Biochemist: A phenylalanine stands out beside two leucines on an otherwise largely acidic helix of our target, a DNA-binding response regulator of the OmpR family from Aurantimonadaceae.

The target sequence, possibly a single domain, is: MVNGKGLAGKKVLVVEDEFLVALDLETELEEYGADVTCVSTLSQAKGIAERGGFDAAVLDLNLHGEPSYPVADLLRDRSVPFLFHTGQGEKSDLMRRYPGVVVCNKPCDGQRLAANLRDVIERN

The starting minibinder is: SPDNEKRRRILDLFRRLRDSEDLSRPEIPALFREAYDLLVEVDDPELAREFKEVYREFRRKHR

Structure prediction before any mutation:
């Protein structure tokens, strides 16, 4: 369980194309102490991930009709842990592409999301 | 000054968001986005904190 500021000092990238969903994620993760950066397009996400400095990322699979695999691949190549925050029915395909990846179906409870992020950061 | 105009707009957006009874309307996300974008430009920590409070109030009303 993530108690108090379980993500204190952690920089988290959130890649989400729906603004209120992104704002929910940011707000929830900030309650656990995270320093959150949100981007909404594949191009933005690739550019900011290339600059580095993130401890973890939360990725939506579908960004304006395009999959976020190029961002996931970049993060994997840089050894930045990530999880998917995505819709139903996508988990088995994601697990095949990224063995052991955490998938949180929308809507995902903020406490569970923060705990999953802490777990992937600690295993990295 | 241009920053003062942006601050006034942000406060107006906060008022509109707080007074909105129909928060499932498509324009509500657009208002939050406009306020967010202006806050990035103004870089005002007190208004940024108020933005988060406005959003938390919105979430509580629709929970």
């Amino acid at each position: 369980m993530v108690n108090g500021k379980g993500l204190a000092g952690k920089k988290v990238l959130v890649v989400e194309d729906e603004f209120l969903v992104a704002l929910d994620l940011e707000t929830e993760l900030e309650e656990y102490g995270a320093d959150v950066t949100c981007v909404s397009t594949l191009s933005q996400a690739k550019g900011i991930a290339e600059r580095g400095g993130f401890d973890a990322a939360v990725l939506d699979l579908n960004l304006h009709g395009e999959p976020s695999y190029p961002v996931a691949d970049l993060l994997r190549d840089r050894s930045v842990p990530f999880l998917f925050h995505t819709g139903q029915g996508e988990k088995s395909d994601l697990m095949r592409r990224y063995p052991g990846v955490v998938v949180c179906n929308k809507p995902c409870d903020g406490q569970r999301l923060a705990a999953n992020l802490r777990d992937v950061i600690e295993r990295n | 000054s241009p920053d003062n105009e942006k601050r006034r707009r942000i406060l107006d957006l906060f008022r509109r968001l707080r007074d909105s009874e129909d928060l499932s309307r498509p324009e509500i996300p657009a208002l939050f986005r406009e306020a967010y974008d202006l806050l990035v430009e103004v870089d005002d920590p007190e208004l940024a904190r108020e933005f988060k409070e406005v959003y938390r109030e919105f979430r509580r009303k629709h929970r």

How do they meet?

Structural biologist: The binder's second helix covers target F19 and L20, while its third lies against target L23, T27 and the surrounding carboxylates. All structures, and all verdicts on binding, come from computation rather than measurement.

Biochemist: The first trial makes the binder substitutions F32→H and R56→N. F32 rests on target F19 and L20; R56 touches target T27 and pairs with E31. Tell me if this compromises binding.

Structural biologist: Yes, predicted binding is compromised. No reliable pose emerges, so I can only infer that a polar ring suits the hydrophobic patch poorly, or that the arginine is missed.

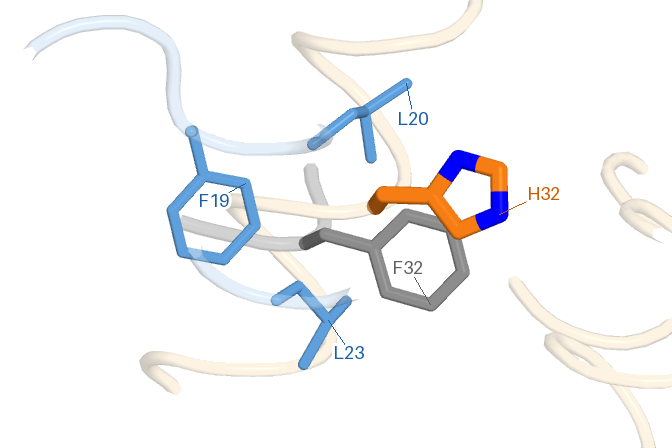
F32→H near target F19, L20 and L23, with the old side chain gray, the new one orange and target residues blue. Each close-up shows one of several predicted models, with close polar atoms joined by dashes; some don't hold up in repeat predictions, and the text doesn't count them.

Biochemist: Next come P29→I, R56→S and R59→H. P29 touches target L20, while the arginines form salt bridges, R56 with target E31 and R59 with D24 and E28. Does the variant gain or lose affinity?

Structural biologist: It loses predicted affinity. Its placement is uncertain, but removing two positive charges facing an acidic surface plausibly hurts.

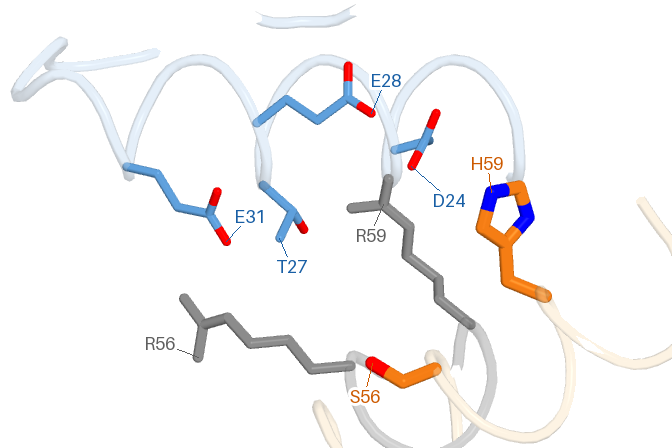
R59→H and R56→S with target D24, T27, E28 and E31.

Biochemist: True or false: P29→M, R33→K and F51→Y, at positions touching target L20, F19 and L23 respectively, change binding very little.

Structural biologist: False; modelled binding deteriorates sharply. Without a trustworthy pose, contacts cannot explain why. The starting sequence remains our working design.

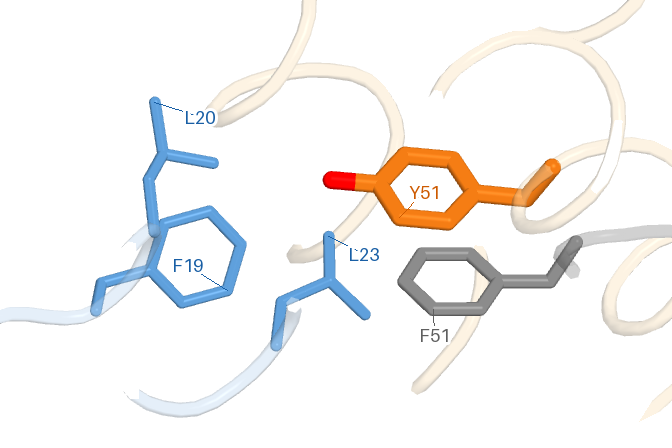
F51→Y with target F19, L20 and L23.

Biochemist: Take P29→S, Y36→W and Y55→F. P29 meets target L20, Y36 meets target F19, and Y55 lies across target L23, D24 and T27, hydrogen bonding to D24. Is binding compromised?

Structural biologist: No, it is predicted to strengthen, and this becomes the working design. All three positions keep their packing partners, and binder R25 now reaches target L20. F55 loses the hydrogen bond, which therefore seems dispensable, but no single substitution can take the credit.

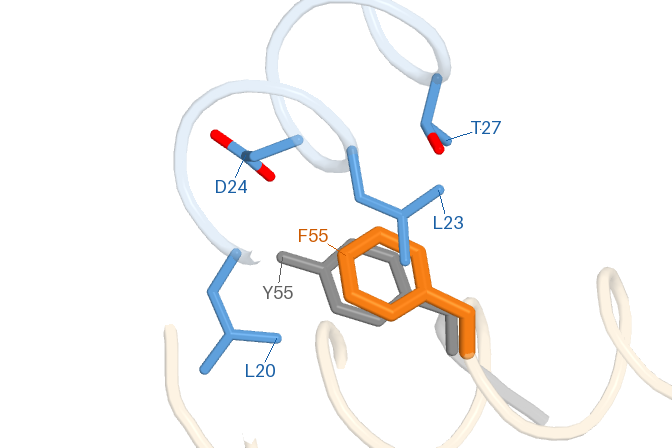
Y55→F with target L20, L23, D24 and T27.

Biochemist: Explain whether R25→L with F51→M gains or loses affinity. The old residues contact target L20 and L23, respectively.

Structural biologist: Computed affinity falls. L25 only grazes target L20, while M51 still meets L23. Leucine may lack arginine's reach, or methionine may fit less snugly than a ring.

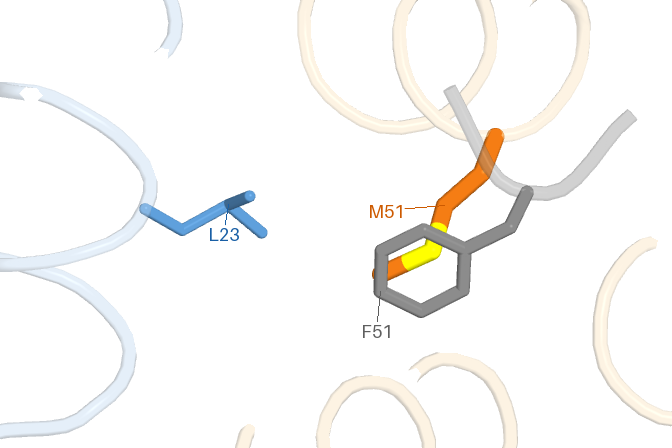
F51→M with target L23.

Biochemist: Now F51→M, again at target L23, comes with R63→E, whose arginine pairs with target E28. True or false: binding hardly changes.

Structural biologist: False; predicted binding deteriorates. M51 keeps target L23 and binder F32 joins it there, but E63 has no lasting contact. Charge repulsion could contribute. M51 is common to both of these losses, making it suspect, though it is never tested alone.

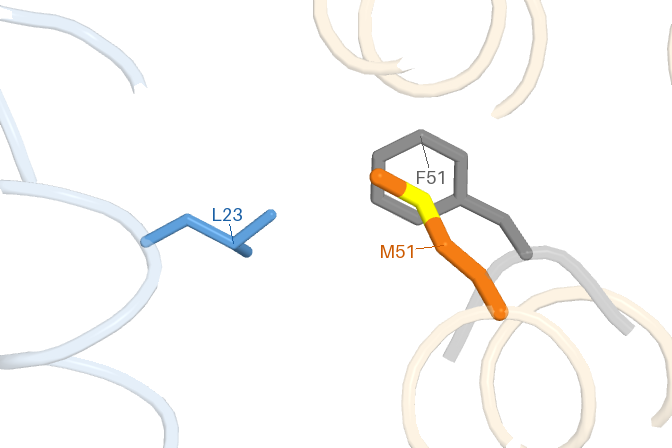
F51→M beside target L23.

Biochemist: Tell me if V40→K and F58→W compromise binding. V40 has no stable target contact, and F58 just brushes target L20.

Structural biologist: They don't; they strengthen it in the prediction, and both enter the working design. W58 settles against target L20, while K40 finds no steady partner. The larger indole probably closes a gap, although an indirect contribution from lysine remains possible.

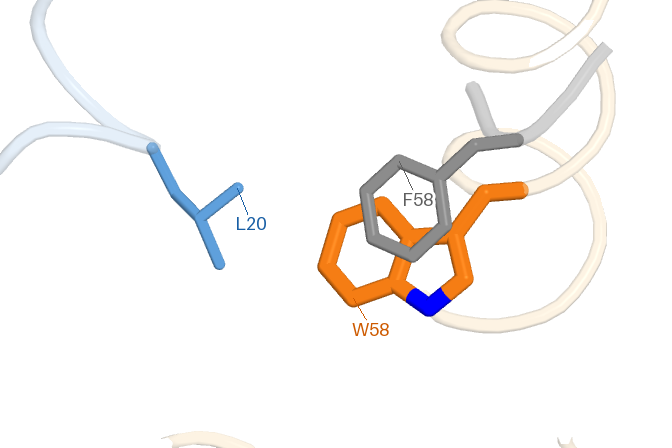
F58→W with target L20.

Biochemist: Consider F32→I, W36→F and W58→L. Currently F32 covers target F19 and L20, W36 covers target F19 and L23, and W58 covers target L20. Is affinity gained or lost?

Structural biologist: A large loss is predicted. I32 keeps both partners, but F36 retains only target F19, and L58 disengages. Binder R25 also loses target L20 and a salt bridge to E18. The smaller side chains probably leave the hydrophobic patch poorly enclosed.

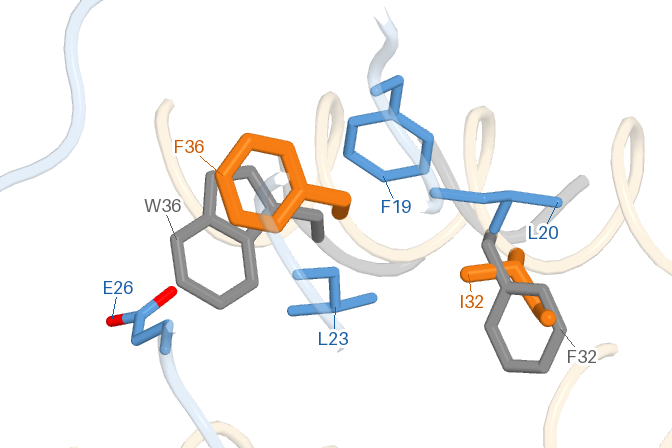
F32→I and W36→F with target F19, L20, L23 and E26.

Biochemist: Next are S20→P, R33→E and R59→V. Binder S20 sits in a loop without steady target contact, R33 leans on target F19, and R59 bridges target D24 and E28. True or false: binding stays much the same.

Structural biologist: False; computed binding weakens. P20 remains unengaged and E33 still meets target F19, but V59 scarcely reaches target D24. The lost salt bridges and packing are a likely cost.

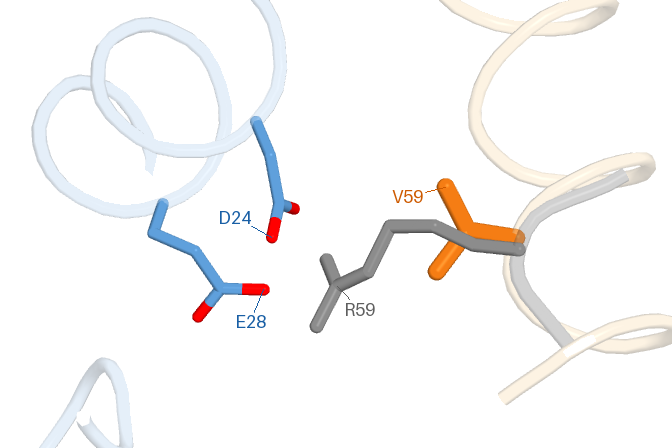
R59→V with target D24 and E28.

Biochemist: Do F32→T, K52→R and R59→L compromise binding? F32 contacts target F19 and L20, K52 pairs with target E26 and E30, and R59 with target D24 and E28.

Structural biologist: Yes, severely, according to the prediction. T32 and R52 keep those partners, and binder F55 adds target L20, but L59 merely rests against target D24. I suspect the missing salt bridges, together with a small polar residue replacing a ring.

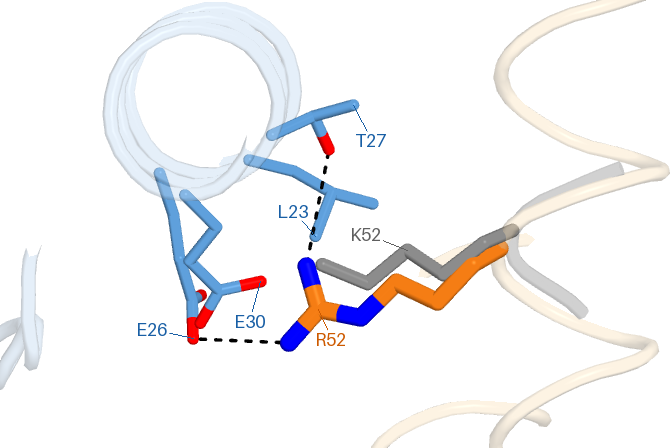
K52→R with target L23, E26, T27 and E30.

Biochemist: Explain whether W36→N, K52→N and W58→Y raise or lower affinity. The tryptophans together cover target F19, L20 and L23, and the lysine pairs with target E26 and E30.

Structural biologist: Expected affinity drops steeply. N36 touches only target F19, N52 loses both salt bridges, and Y58 skims target L20. Shorter side chains seem to sacrifice packing and charge pairing at once.

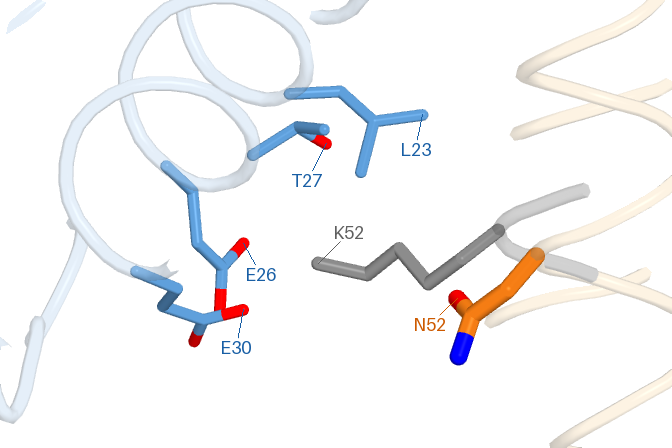
K52→N with target L23, E26, T27 and E30.

Biochemist: F55→W changes the ring on target L23, D24 and T27, and R59→Q changes the partner of target D24 and E28. True or false: this makes little difference.

Structural biologist: False; modelled binding declines. W55 adds target L20 and a hydrogen bond to T27, while Q59 trades the salt bridges for a hydrogen bond to target D24. Binder W58 loses target L20, suggesting that neighboring indoles compete for space.

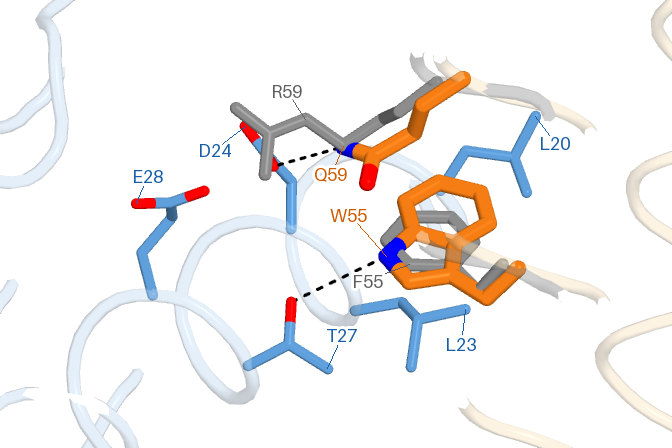
F55→W and R59→Q with target L20, L23, D24, T27 and E28.

Biochemist: F55→L and R59→A alter those same positions, alongside R33→K at target F19. Tell me if binding suffers.

Structural biologist: Yes, predicted binding suffers greatly. K33 and L55 keep their partners, but A59 hardly contacts target D24, which binder R63 now pairs with. That new bridge apparently cannot make up for the lost ring and long side chain.

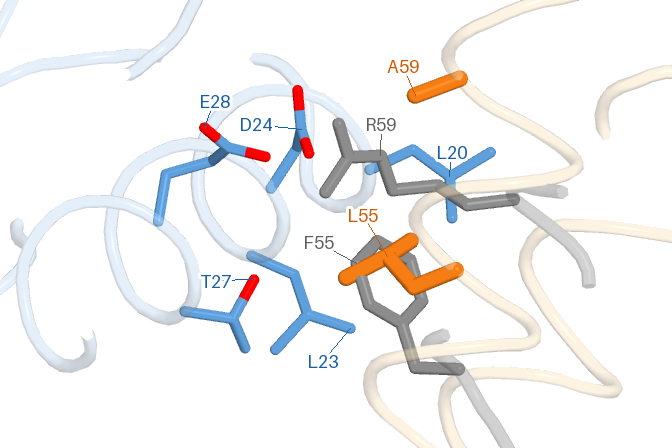
F55→L and R59→A with target L20, L23, D24, T27 and E28.

Biochemist: What about F14→L, R33→E and R59→Y? F14, in the binder's first helix, has no steady target contact; R33 touches target F19, and R59 bridges target D24 and E28. Does affinity rise or fall?

Structural biologist: Predicted affinity rises, and all three join the working design. L14 stays off the interface, E33 keeps target F19, and Y59 lies against target D24 without salt bridges. A broad ring may compensate where smaller replacements could not, but the contacts don't clearly explain the gain, and the other substitutions may contribute.

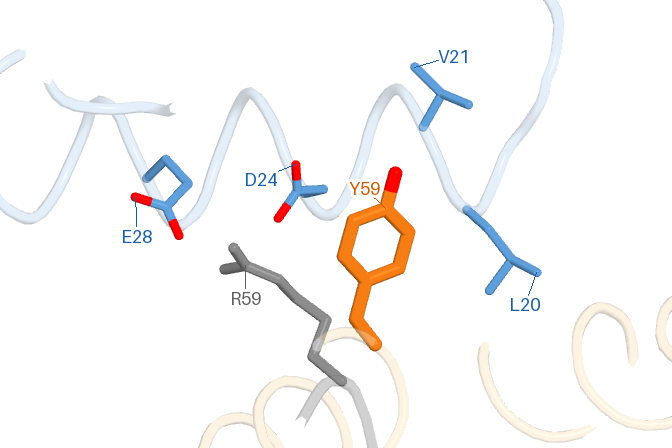
R59→Y with target L20, V21, D24 and E28.

Biochemist: True or false: S20→P, in the unengaged binder loop, and W36→Y, at target F19 and L23, change binding very little.

Structural biologist: False; computed binding improves, and the working design takes both. The restored Y36 keeps both partners and adds packing and a hydrogen bond with target E26. Binder R56 gains packing against target E31. The hydroxyl plausibly suits this border between hydrophobic and acidic surface, though P20, still without a partner, might stiffen the loop.

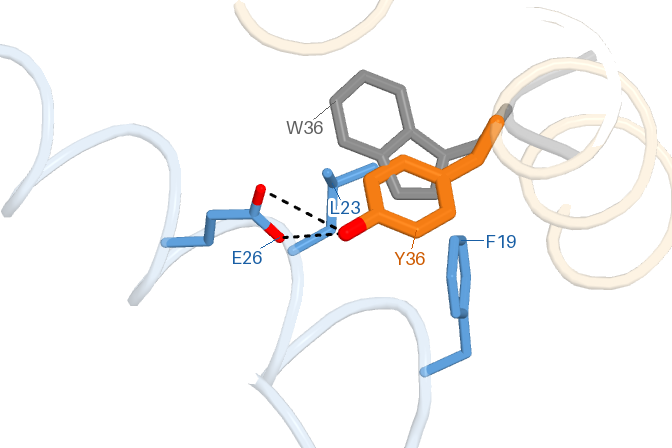
W36→Y with target F19, L23 and E26.

Biochemist: Do R25→F, E33→Y and W58→F compromise binding? R25 pairs with target E18, both R25 and W58 touch target L20, and E33 touches target F19.

Structural biologist: Yes, the predicted damage is large. Y33 keeps target F19, but F25 loses both partners and F58 only brushes target L20. Uncovering that leucine and breaking the salt bridge probably both matter.

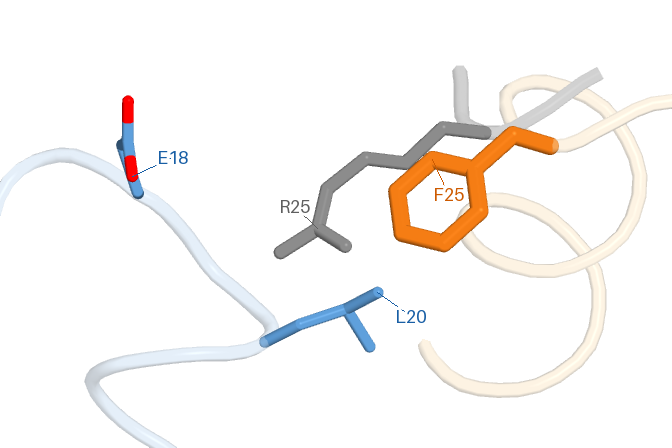
R25→F with target E18 and L20.

Biochemist: Explain whether S29→N, Y36→N and F51→W gain or lose affinity. S29 contacts target L20, Y36 spans target F19, L23 and E26, and F51 meets target L23.

Structural biologist: They lose a great deal of predicted affinity. There is no dependable pose, so a cavity at binder position 36 or crowding at 51 is only conjecture.

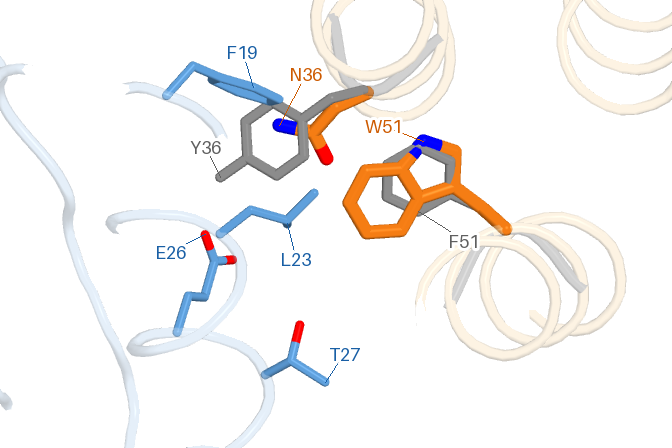
Y36→N and F51→W, with the variant laid onto the working design's pose, beside target F19, L23, E26 and T27.

Biochemist: Which design is best overall?

Structural biologist: The one carrying F14→L, S20→P, P29→S, R33→E, V40→K, Y55→F, F58→W and R59→Y. It is predicted to bind far better than the start, with a confidently modelled interface.

Its sequence is: SPDNEKRRRILDLLRRLRDPEDLSRPEISALFEEAYDLLKEVDDPELAREFKEVFREWYRKHR

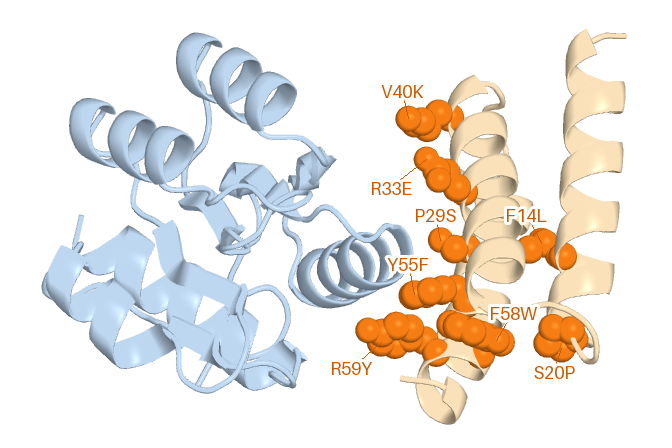
The final complex, with the target pale blue, the binder pale orange and side chains that differ from the start as orange spheres.

Biochemist: What does this target want from a binder?

Structural biologist: The predictions favor aromatic side chains around target F19, L20 and L23. Binder F32, F55, W58 and Y59 surround L20, helped by R25 and the small S29. Binder Y36, F51 and F55 cover L23, while E33 and Y36 meet F19. Tyrosine at 36 also offers a hydrogen bond to target E26.

Around that patch, they favor long, positive side chains: binder R25, K52 and R56 pair with target E18, E30 and E31, respectively. Position 59 can apparently give up its charge for tyrosine, whereas every variant with a smaller replacement there fares worse.

Because the substitutions come in groups, these individual preferences remain inferences. Still, the predictions argue against shrinking the aromatic residues to aliphatic or small polar ones, enlarging F51 or F55, and stripping the positive charges at 25, 52 and 56.